Editing an antibody Fv against a BrnT family toxin

The starting design was an antibody Fv set against a BrnT family toxin from Pseudomonadota, lying across several of the toxin's strands and the loops beside them. Every structure here was predicted, and every statement about binding was drawn from those predictions, with nothing measured.

Target sequence: MDIEYDPAKDLANLAKHGLSLARAAELDVRAYIADDRFSEPRFRLYGYIDGEACCVAGTMRGETIRVISLRRAHAKEMRRYV

Starting design: VH: QVQLQQSDAELVKPGASVKISCKASGYTGNVYIMHWVKQKPEQGLEWIGYIIPVMDMIKYNEKFKGKATLTADKSSSTAYMQLNSLTSEDSAVYFCKMSPDKYWGQGTTLTVSS VL: DIVMTQSQKFMSTSLGNRVSVTCKASQNIGKYLAWFQQKPGQSPKTLIYSATTRKSGVPDRFTGSGSGTDFTLTINNVQSEDLAEYFCQQSYSDTSTFGGGTKLEIK

This is the structural model for those sequences.
């Protein structure tokens, strides 16, 4: 998966969630959820990184996924969306 | 190494439809973007659209809406482009391209003749 | 749509020379630009992406520069195998567009 991200947001995500945004490229995507609440189209990707359930929030920049955040997904989210 | 294999050249009559395939092999992820590009001599390259199979996401160049329909078979890593209501203006070489811009298919020549 | 303009349709040069192919976008596209090489009868080949990043396996005599609206592909020490057509492509907007191409001839 081809990704980009803001280095400052990467540092913040690492501090908050213990995960570098760079690891979003490793996501084995199982579900895609569109989010129309923003002026810029956003989405969440649910899947697995090394067997751990994760959620990537992102947007499209041309043909590249711009990663906004990466966190572990809650079990209820995986049951609902995956 | 990733390879994109496109279906064979097509010779068809005006008004017909054609479905061109693009099979990806050697790719180990499940997230890829498959683009389709049209090339005519002296008219350069035109982007038709893309599909992201795992996300069921499709984007079209507005010029090609209604002309092209993009689909994919996730289990076989094969993308398809159907072209409808063919005219001589659709005669071209069509390429699939997998993002990020690493791999191009060999091209499928479409000839529409009366 | 974002119009990509390659003002030179044809360029001619000699072996060993330096040549620059230009591409201008009709609006700011940041660094969302790629350069392709297409030899006669072949599929395009990616040379540069993100305006300046050389794809793995591309000789270092190919360099990309620019951002925003003005972009340049520079070929140093031109070789005979560089006889090709060169295209730019923007991937900033939802509708990707290509430049018209520049055919490089080697004397």
């Amino acid at each position: 998966m081809d990704i980009e991200y803001d280095p400052a947001k990467d540092l913040a995500n690492l501090a908050k969630h213990g995960l570098s945004l760079a690891r979003a490229a490793e996501l084995d995507v199982r579900a895609y959820i569109a989010d129309d609440r923003f002026s810029e189209p956003r989405f969440r990707l649910y899947g697995y990184i090394d067997g751990e359930a994760c959620c990537v929030a992102g947007t499209m920049r041309g043909e590249t996924i711009r990663v906004i955040s990466l966190r572990r997904a809650h079990a209820k989210e995986m049951r609902r969306y995956v | 190494q990733v390879q994109l294999q496109q279906s064979d050249a097509e010779l068809v009559k005006p008004g017909a439809s054609v479905k061109i395939s693009c099979k990806a092999s050697g790719y180990t992820g499940n997230v890829y973007i498959m683009h389709w590009v049209k090339q005519k001599p002296e008219q350069g390259l035109e982007w038709i659209g893309y599909i992201i199979p795992v996300m069921d996401m499709i984007k079209y160049n507005e010029k090609f809406k209604g002309k092209a329909t993009l689909t994919a078979d996730k289990s076989s890593s094969t993308a398809y482009m159907q072209l409808n209501s063919l005219t001589s203006e659709d005669s071209a070489v069509y390429f699939c391209k997998m993002s990020p811009d690493k791999y191009w298919g060999q091209g499928t020549t479409l000839t529409v003749s009366s | 749509d974002i119009v990509m303009t390659q003002s030179q349709k044809f360029m001619s040069t000699s072996l060993g020379n330096r040549v620059s192919v230009t591409c201008k976008a009709s609006q700011n596209i940041g660094k969302y630009l790629a350069w392709f090489q297409q030899k006669p009868g072949q599929s395009p080949k990616t040379l540069i992406y993100s305006a300046t990043t050389r794809k793995s396996g591309v000789p270092d005599r190919f360099t990309g520069s620019g951002s925003g609206t003005d972009f340049t592909l520079t070929i140093n020490n031109v070789q005979s195998e560089d006889l090709a057509e060169y295209f730019c492509q923007q991937s900033y907007s939802d509708t990707s567009t290509f430049g018209g191409g520049t055919k490089l001839e080697i004397k």

Residues are numbered sequentially along each chain, and those without a VH or VL label belong to the target. In CDR-H2, VH Ile52, VH Val54, VH Met55 and VH Met57 covered a hydrophobic patch of Val29, Tyr32, Phe43, Leu45 and Met60. In CDR-H1, VH Asn30 hydrogen-bonded to Asp28 and the Val29 backbone, while VH Val31 rested on Met1 and Val29. The loop residue Glu63 took hydrogen bonds from VH His35 and VH Ser99, VH Pro100 lay against Asp2, and VL Tyr32 reached Glu4 and Arg61. Each step was compared with the parent, the best design up to that point.

The first step changed VH Ile52 to Val, VL Tyr32 to Leu and VL Ser93 to Asn, and the modelled interaction got weaker. The isoleucine had touched Met60, the tyrosine had hydrogen-bonded to Glu4, and the serine had grazed Gly62. Valine is shorter and leucine has no hydroxyl, but the variant could not be placed reliably, so the cause remained uncertain. The parent stayed.

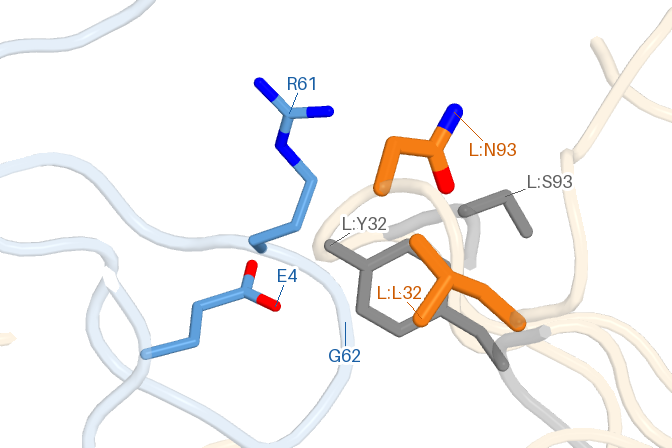
VL Tyr32 to Leu and VL Ser93 to Asn near Glu4, Arg61 and Gly62, with old side chains gray, new ones orange and target residues blue. The close-ups each come from a single predicted structure, whose polar contacts are dashed; the text goes by what most predictions agree on, which may be fewer bonds.

Next came VH Lys102 to Tyr, VL Tyr32 to Gly and VL Ser91 to Gly, a set the calculation favored. In CDR-H3, the tyrosine hydrogen-bonded to Asp2, where the lysine had made no lasting contact. VL Gly32 gave up Glu4 and Arg61, but VL Tyr92 now lay against Arg61, and VL Gly91 replaced the serine's packing on Glu63 with a backbone-to-backbone hydrogen bond. The smaller residues may have let that loop settle closer. All three edits passed into the new parent, sharing the credit.

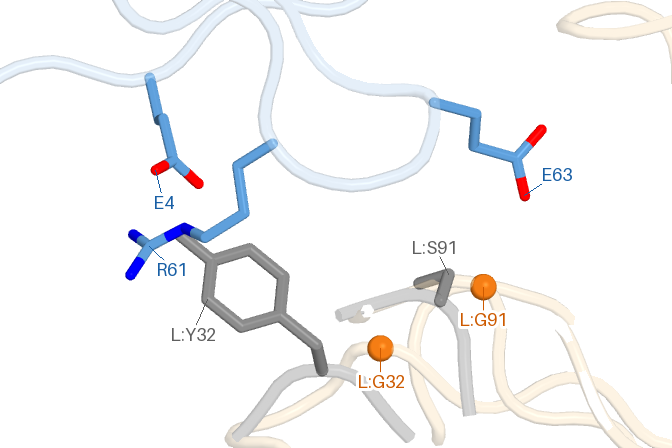
VL Ser91 to Gly and VL Tyr32 to Gly, with Glu4, Arg61 and Glu63.

VH Gly29 to Ser, made alone, was predicted to be harmful. The glycine in CDR-H1 had no steady contact, and the serine variant gave no dependable pose, so the contacts offered no explanation. The edit was dropped.

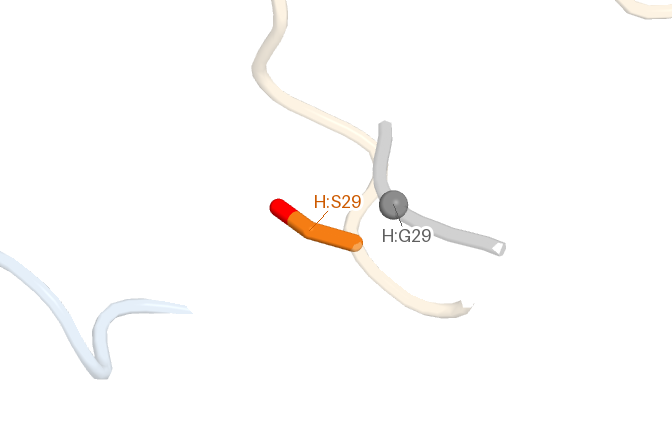
VH Gly29 to Ser, with no target residue near enough to draw.

With VH Asp101 to Lys, the modelled interaction got stronger. Neither side chain held a steady contact from this CDR-H3 position, though the neighboring VH Tyr102 gained packing against Glu63. Replacing a negative charge with a positive one plausibly suited a surface carrying Asp2, Glu4 and Glu63. The lysine was kept.

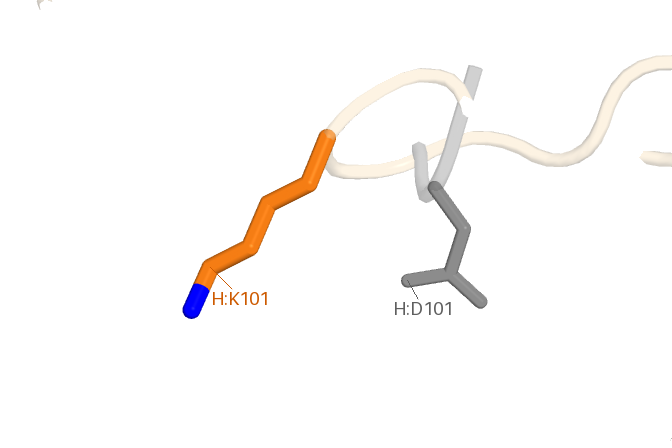
VH Asp101 to Lys, with no target residue within drawing range.

The following step combined VH Gly29 to Ser, VH Tyr32 to Lys and VL Gly32 to Tyr, and the calculation strongly favored it. This time VH Ser29 sat against Met1 and hydrogen-bonded to its backbone. The restored VL Tyr32 bonded to Glu4 and lay along Arg61 and Gly62. Position 32 of VH made no steady contact before or after, but the unedited VH Tyr27 now packed against Asp2 and bonded to both its side chain and backbone.

VH Ile33 lost its contact with Glu63, and VH His35 its hydrogen bond there, so the gain seemed to come from gripping the target's N-terminus. No edit could be credited alone, and the serine's earlier result suggested that its effect depended on its surroundings. This became the parent.

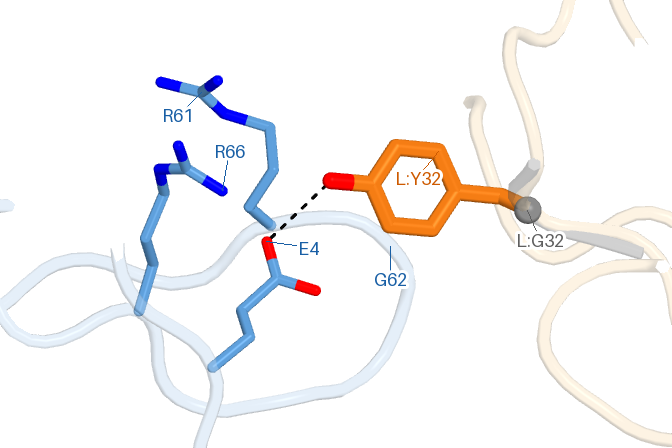
VL Gly32 to Tyr with Glu4, Arg61, Gly62 and Arg66, the old binder laid onto the new pose.

Changing VH Tyr102 to Phe made the modelled interaction much weaker. In this parent the tyrosine hydrogen-bonded to Glu63, whereas phenylalanine only brushed it. VH Lys97 gained a salt bridge to Glu63, and VH Ile33 left Thr64. Since the edit removed just a hydroxyl, that group probably mattered for holding the glutamate in place. The tyrosine was retained.

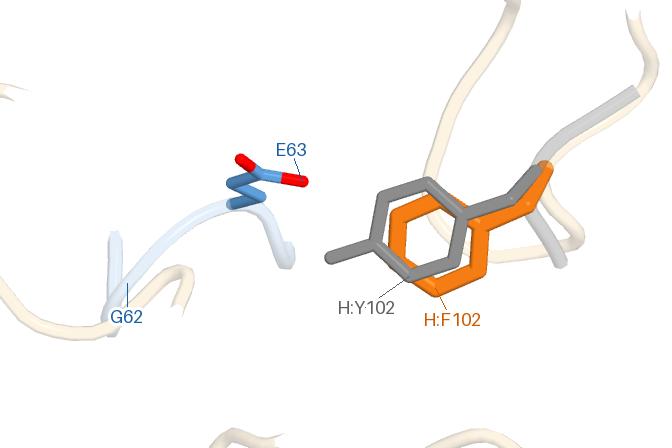
VH Tyr102 to Phe beside Gly62 and Glu63.

VH Tyr27 to Phe, VL Tyr32 to Trp and VL Ser96 to His were together predicted to be very harmful. Phenylalanine lost Asp2, tryptophan lay on Thr64 instead of bonding to Glu4, and histidine merely packed against Glu63 where serine had hydrogen-bonded. VH Ser29 also let go of Met1. Each edit removed a hydroxyl that had faced an acid, a likely reason for the loss, and none was kept.

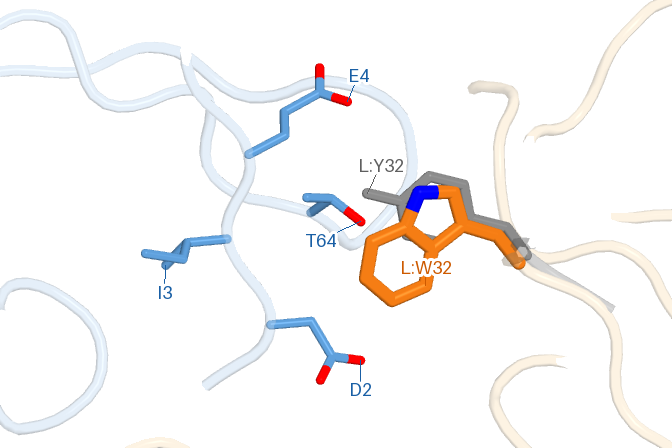
VL Tyr32 to Trp with Asp2, Ile3, Glu4 and Thr64, the old binder overlaid on the new pose.

The calculation also strongly disfavored VH Tyr27 to Met, VH Ser29 to Ile and VL Tyr92 to Thr. The VH edits put nonpolar side chains where hydrogen bonds had held Asp2 and Met1, while VL Tyr92 had only skimmed Gly62. Losing those bonds was a plausible cause, though the variant's position was too uncertain to confirm it. The parent stood.

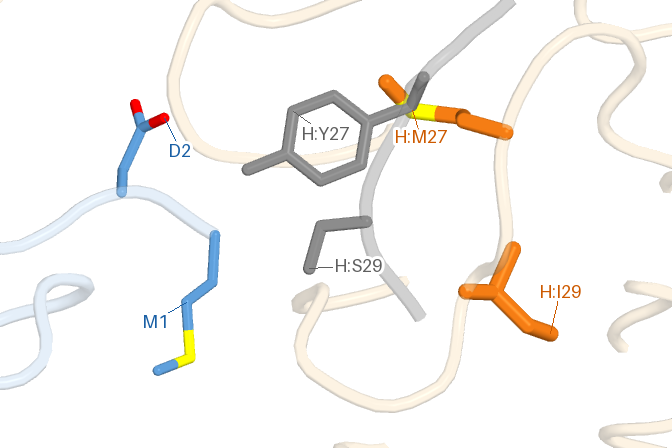
VH Tyr27 to Met and VH Ser29 to Ile near Met1 and Asp2.

After VH Pro100 to Tyr, VH Tyr102 to His and VL Gly91 to Met, the modelled interaction was far weaker. Proline had fitted against Asp2 and Thr64, but the tyrosine hardly reached Asp2. Histidine did not keep the hydrogen bond to Glu63, although methionine added packing there. VH Tyr27 came off Asp2 too, perhaps because the extra bulk disturbed the fit. These edits were set aside.

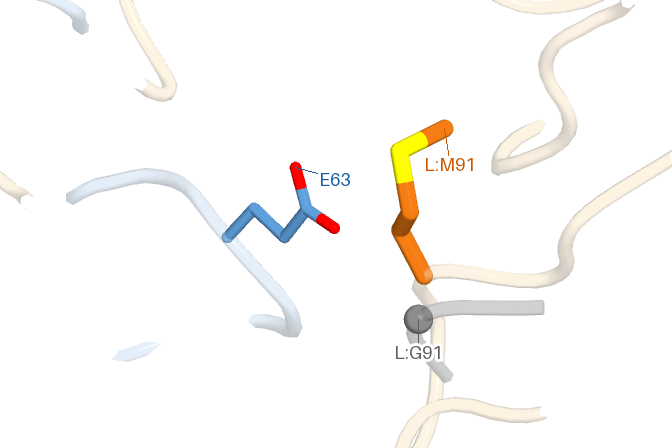
VL Gly91 to Met next to Glu63.

VH Val31 to Arg, VL Gly91 to Phe and VL Ser96 to Asn came out strongly disfavored. Arginine kept Met1 but left Val29, reaching the backbones of Ala25 and Leu27. Phenylalanine leaned on Glu63, while asparagine lost the serine's bond to it. The pose shifted and VH Tyr27 lost Asp2, which may have outweighed the new contacts. The parent was unchanged.

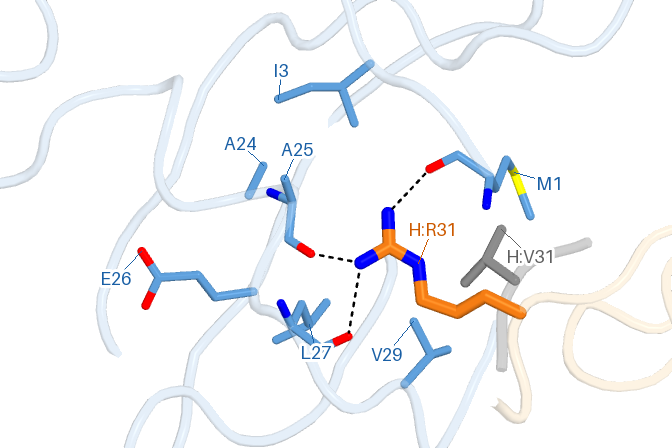
VH Val31 to Arg among Met1, Ile3, Ala24, Ala25, Glu26, Leu27 and Val29.

VH Ile33 to Met, VH Pro100 to Val and VL Gln89 to Arg were predicted to do considerable harm. Arginine turned the glutamine's hydrogen bond with Glu63 into a salt bridge. However, methionine met Glu63 in place of Thr64, valine kept only Asp2, and VH Tyr27 lost part of its hold on Asp2. The added charge pair apparently could not make up for this, and the set was discarded.

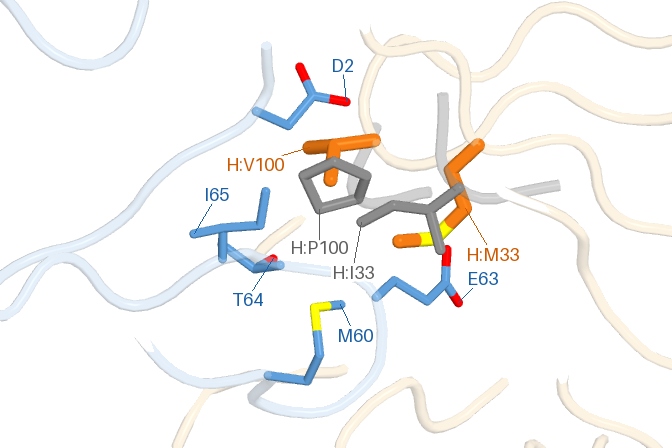
VH Pro100 to Val and VH Ile33 to Met, with Asp2, Met60, Glu63, Thr64 and Ile65.

With VH Ile33 to Tyr, VH Ser99 to Lys and VL Tyr92 to His, the modelled interaction again got much weaker. Locally it looked attractive: tyrosine traded Thr64 for Met60 and Glu63, lysine formed salt bridges with Asp2 and Glu63, and histidine's backbone bonded to that of Gly62. Yet VH Tyr27 lost Asp2, possibly through competition with the lysine. Nothing was carried forward.

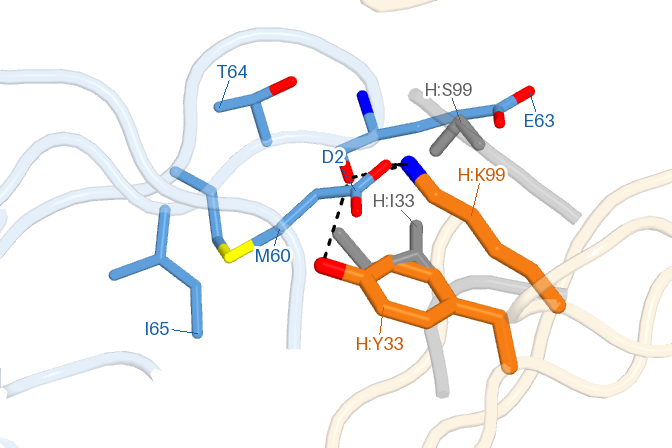
VH Ile33 to Tyr and VH Ser99 to Lys, with Asp2, Met60, Glu63, Thr64 and Ile65.

On its own, VH Tyr27 to Trp was predicted to be very harmful. The larger ring made only glancing contact with Asp2 and none of the tyrosine's hydrogen bonds. VH Ser29 lost its packing on Met1, and VH Ser99 its bond to the Glu63 backbone. An aromatic ring alone was seemingly not enough here, and tyrosine stayed.

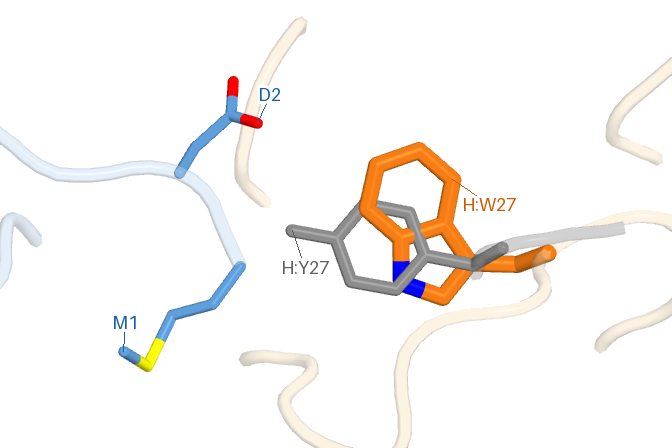
VH Tyr27 to Trp beside Met1 and Asp2.

VH Tyr27 to Lys, VL Tyr32 to Glu and VL Ser96 to Asn weakened the modelled interaction greatly. Despite its complementary charge, lysine did not hold Asp2. Glutamate paired with Arg61 and bonded to Thr64 but sat close to Glu4, where repulsion would be expected. Asparagine scarcely reached Glu63, and VH Ser29 left Met1. The parent remained.

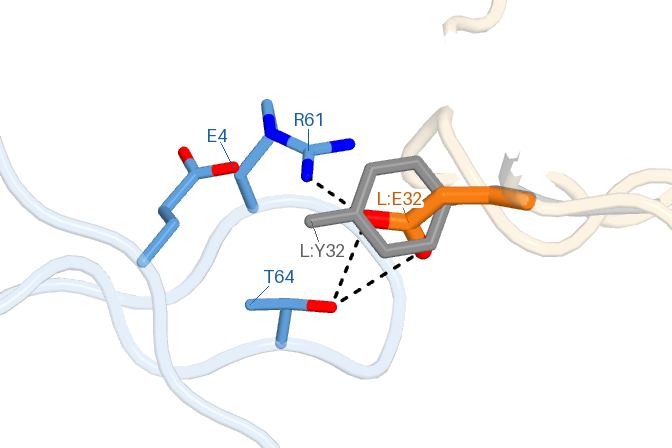
VL Tyr32 to Glu with Glu4, Arg61 and Thr64, the old binder superposed on the new pose.

The single edit VH Ser99 to Arg was strongly disfavored. Arginine kept the serine's bond to the Glu63 backbone and added salt bridges to Asp2 and Glu63 and a hydrogen bond to Thr64. As in the lysine variant, though, VH Tyr27 lost Asp2, suggesting that a long cation here displaced a more valuable contact. The edit was not kept.

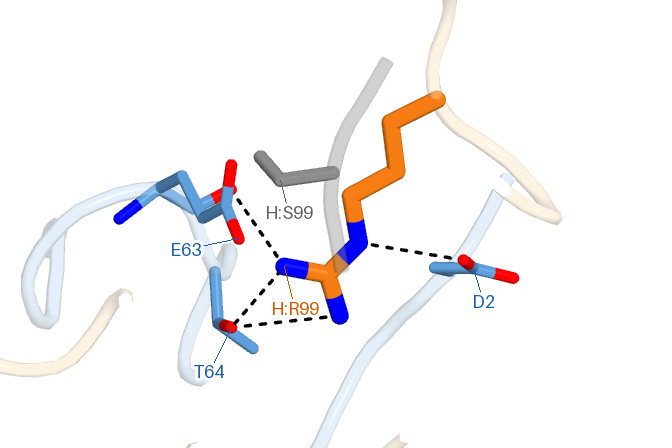
VH Ser99 to Arg with Asp2, Glu63 and Thr64.

The best design was therefore the one from the fifth step, with a confidently modelled interface and far stronger predicted binding than the start. It carried VH Gly29 to Ser, VH Tyr32 to Lys, VH Asp101 to Lys, VH Lys102 to Tyr and VL Ser91 to Gly, with VL Tyr32 restored. In this model VH Lys101 formed a salt bridge with Asp2.

Final design: VH: QVQLQQSDAELVKPGASVKISCKASGYTSNVKIMHWVKQKPEQGLEWIGYIIPVMDMIKYNEKFKGKATLTADKSSSTAYMQLNSLTSEDSAVYFCKMSPKYYWGQGTTLTVSS VL: DIVMTQSQKFMSTSLGNRVSVTCKASQNIGKYLAWFQQKPGQSPKTLIYSATTRKSGVPDRFTGSGSGTDFTLTINNVQSEDLAEYFCQQGYSDTSTFGGGTKLEIK

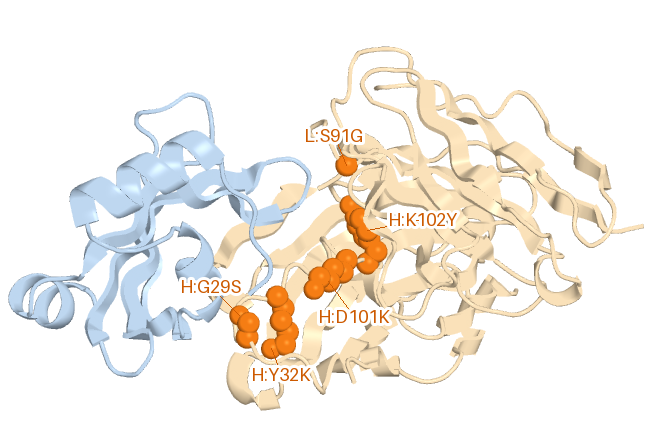
The whole final complex, target pale blue and binder pale orange, with side chains that differ from the start as orange spheres.

Against this target, the predictions favored hydroxyl groups at the N-terminus and the acidic residues: VH Tyr27 on Asp2, VH Ser29 on the Met1 backbone, VL Tyr32 on Glu4, and VH Tyr102 on Glu63, joined there by VL Ser96 and VL Gln89. Single edits supported VH Tyr27 and VH Tyr102 most directly, along with lysine over aspartate at VH 101 and a small serine at VH 99. The favored designs also kept VH Asn30 on Asp28 and nonpolar CDR-H2 side chains over the hydrophobic patch, though these were little tested. The predictions argued against swapping either key VH tyrosine for another aromatic, and against long or bulky side chains near Glu63, even ones forming salt bridges, when they came at the cost of VH Tyr27's hold on Asp2.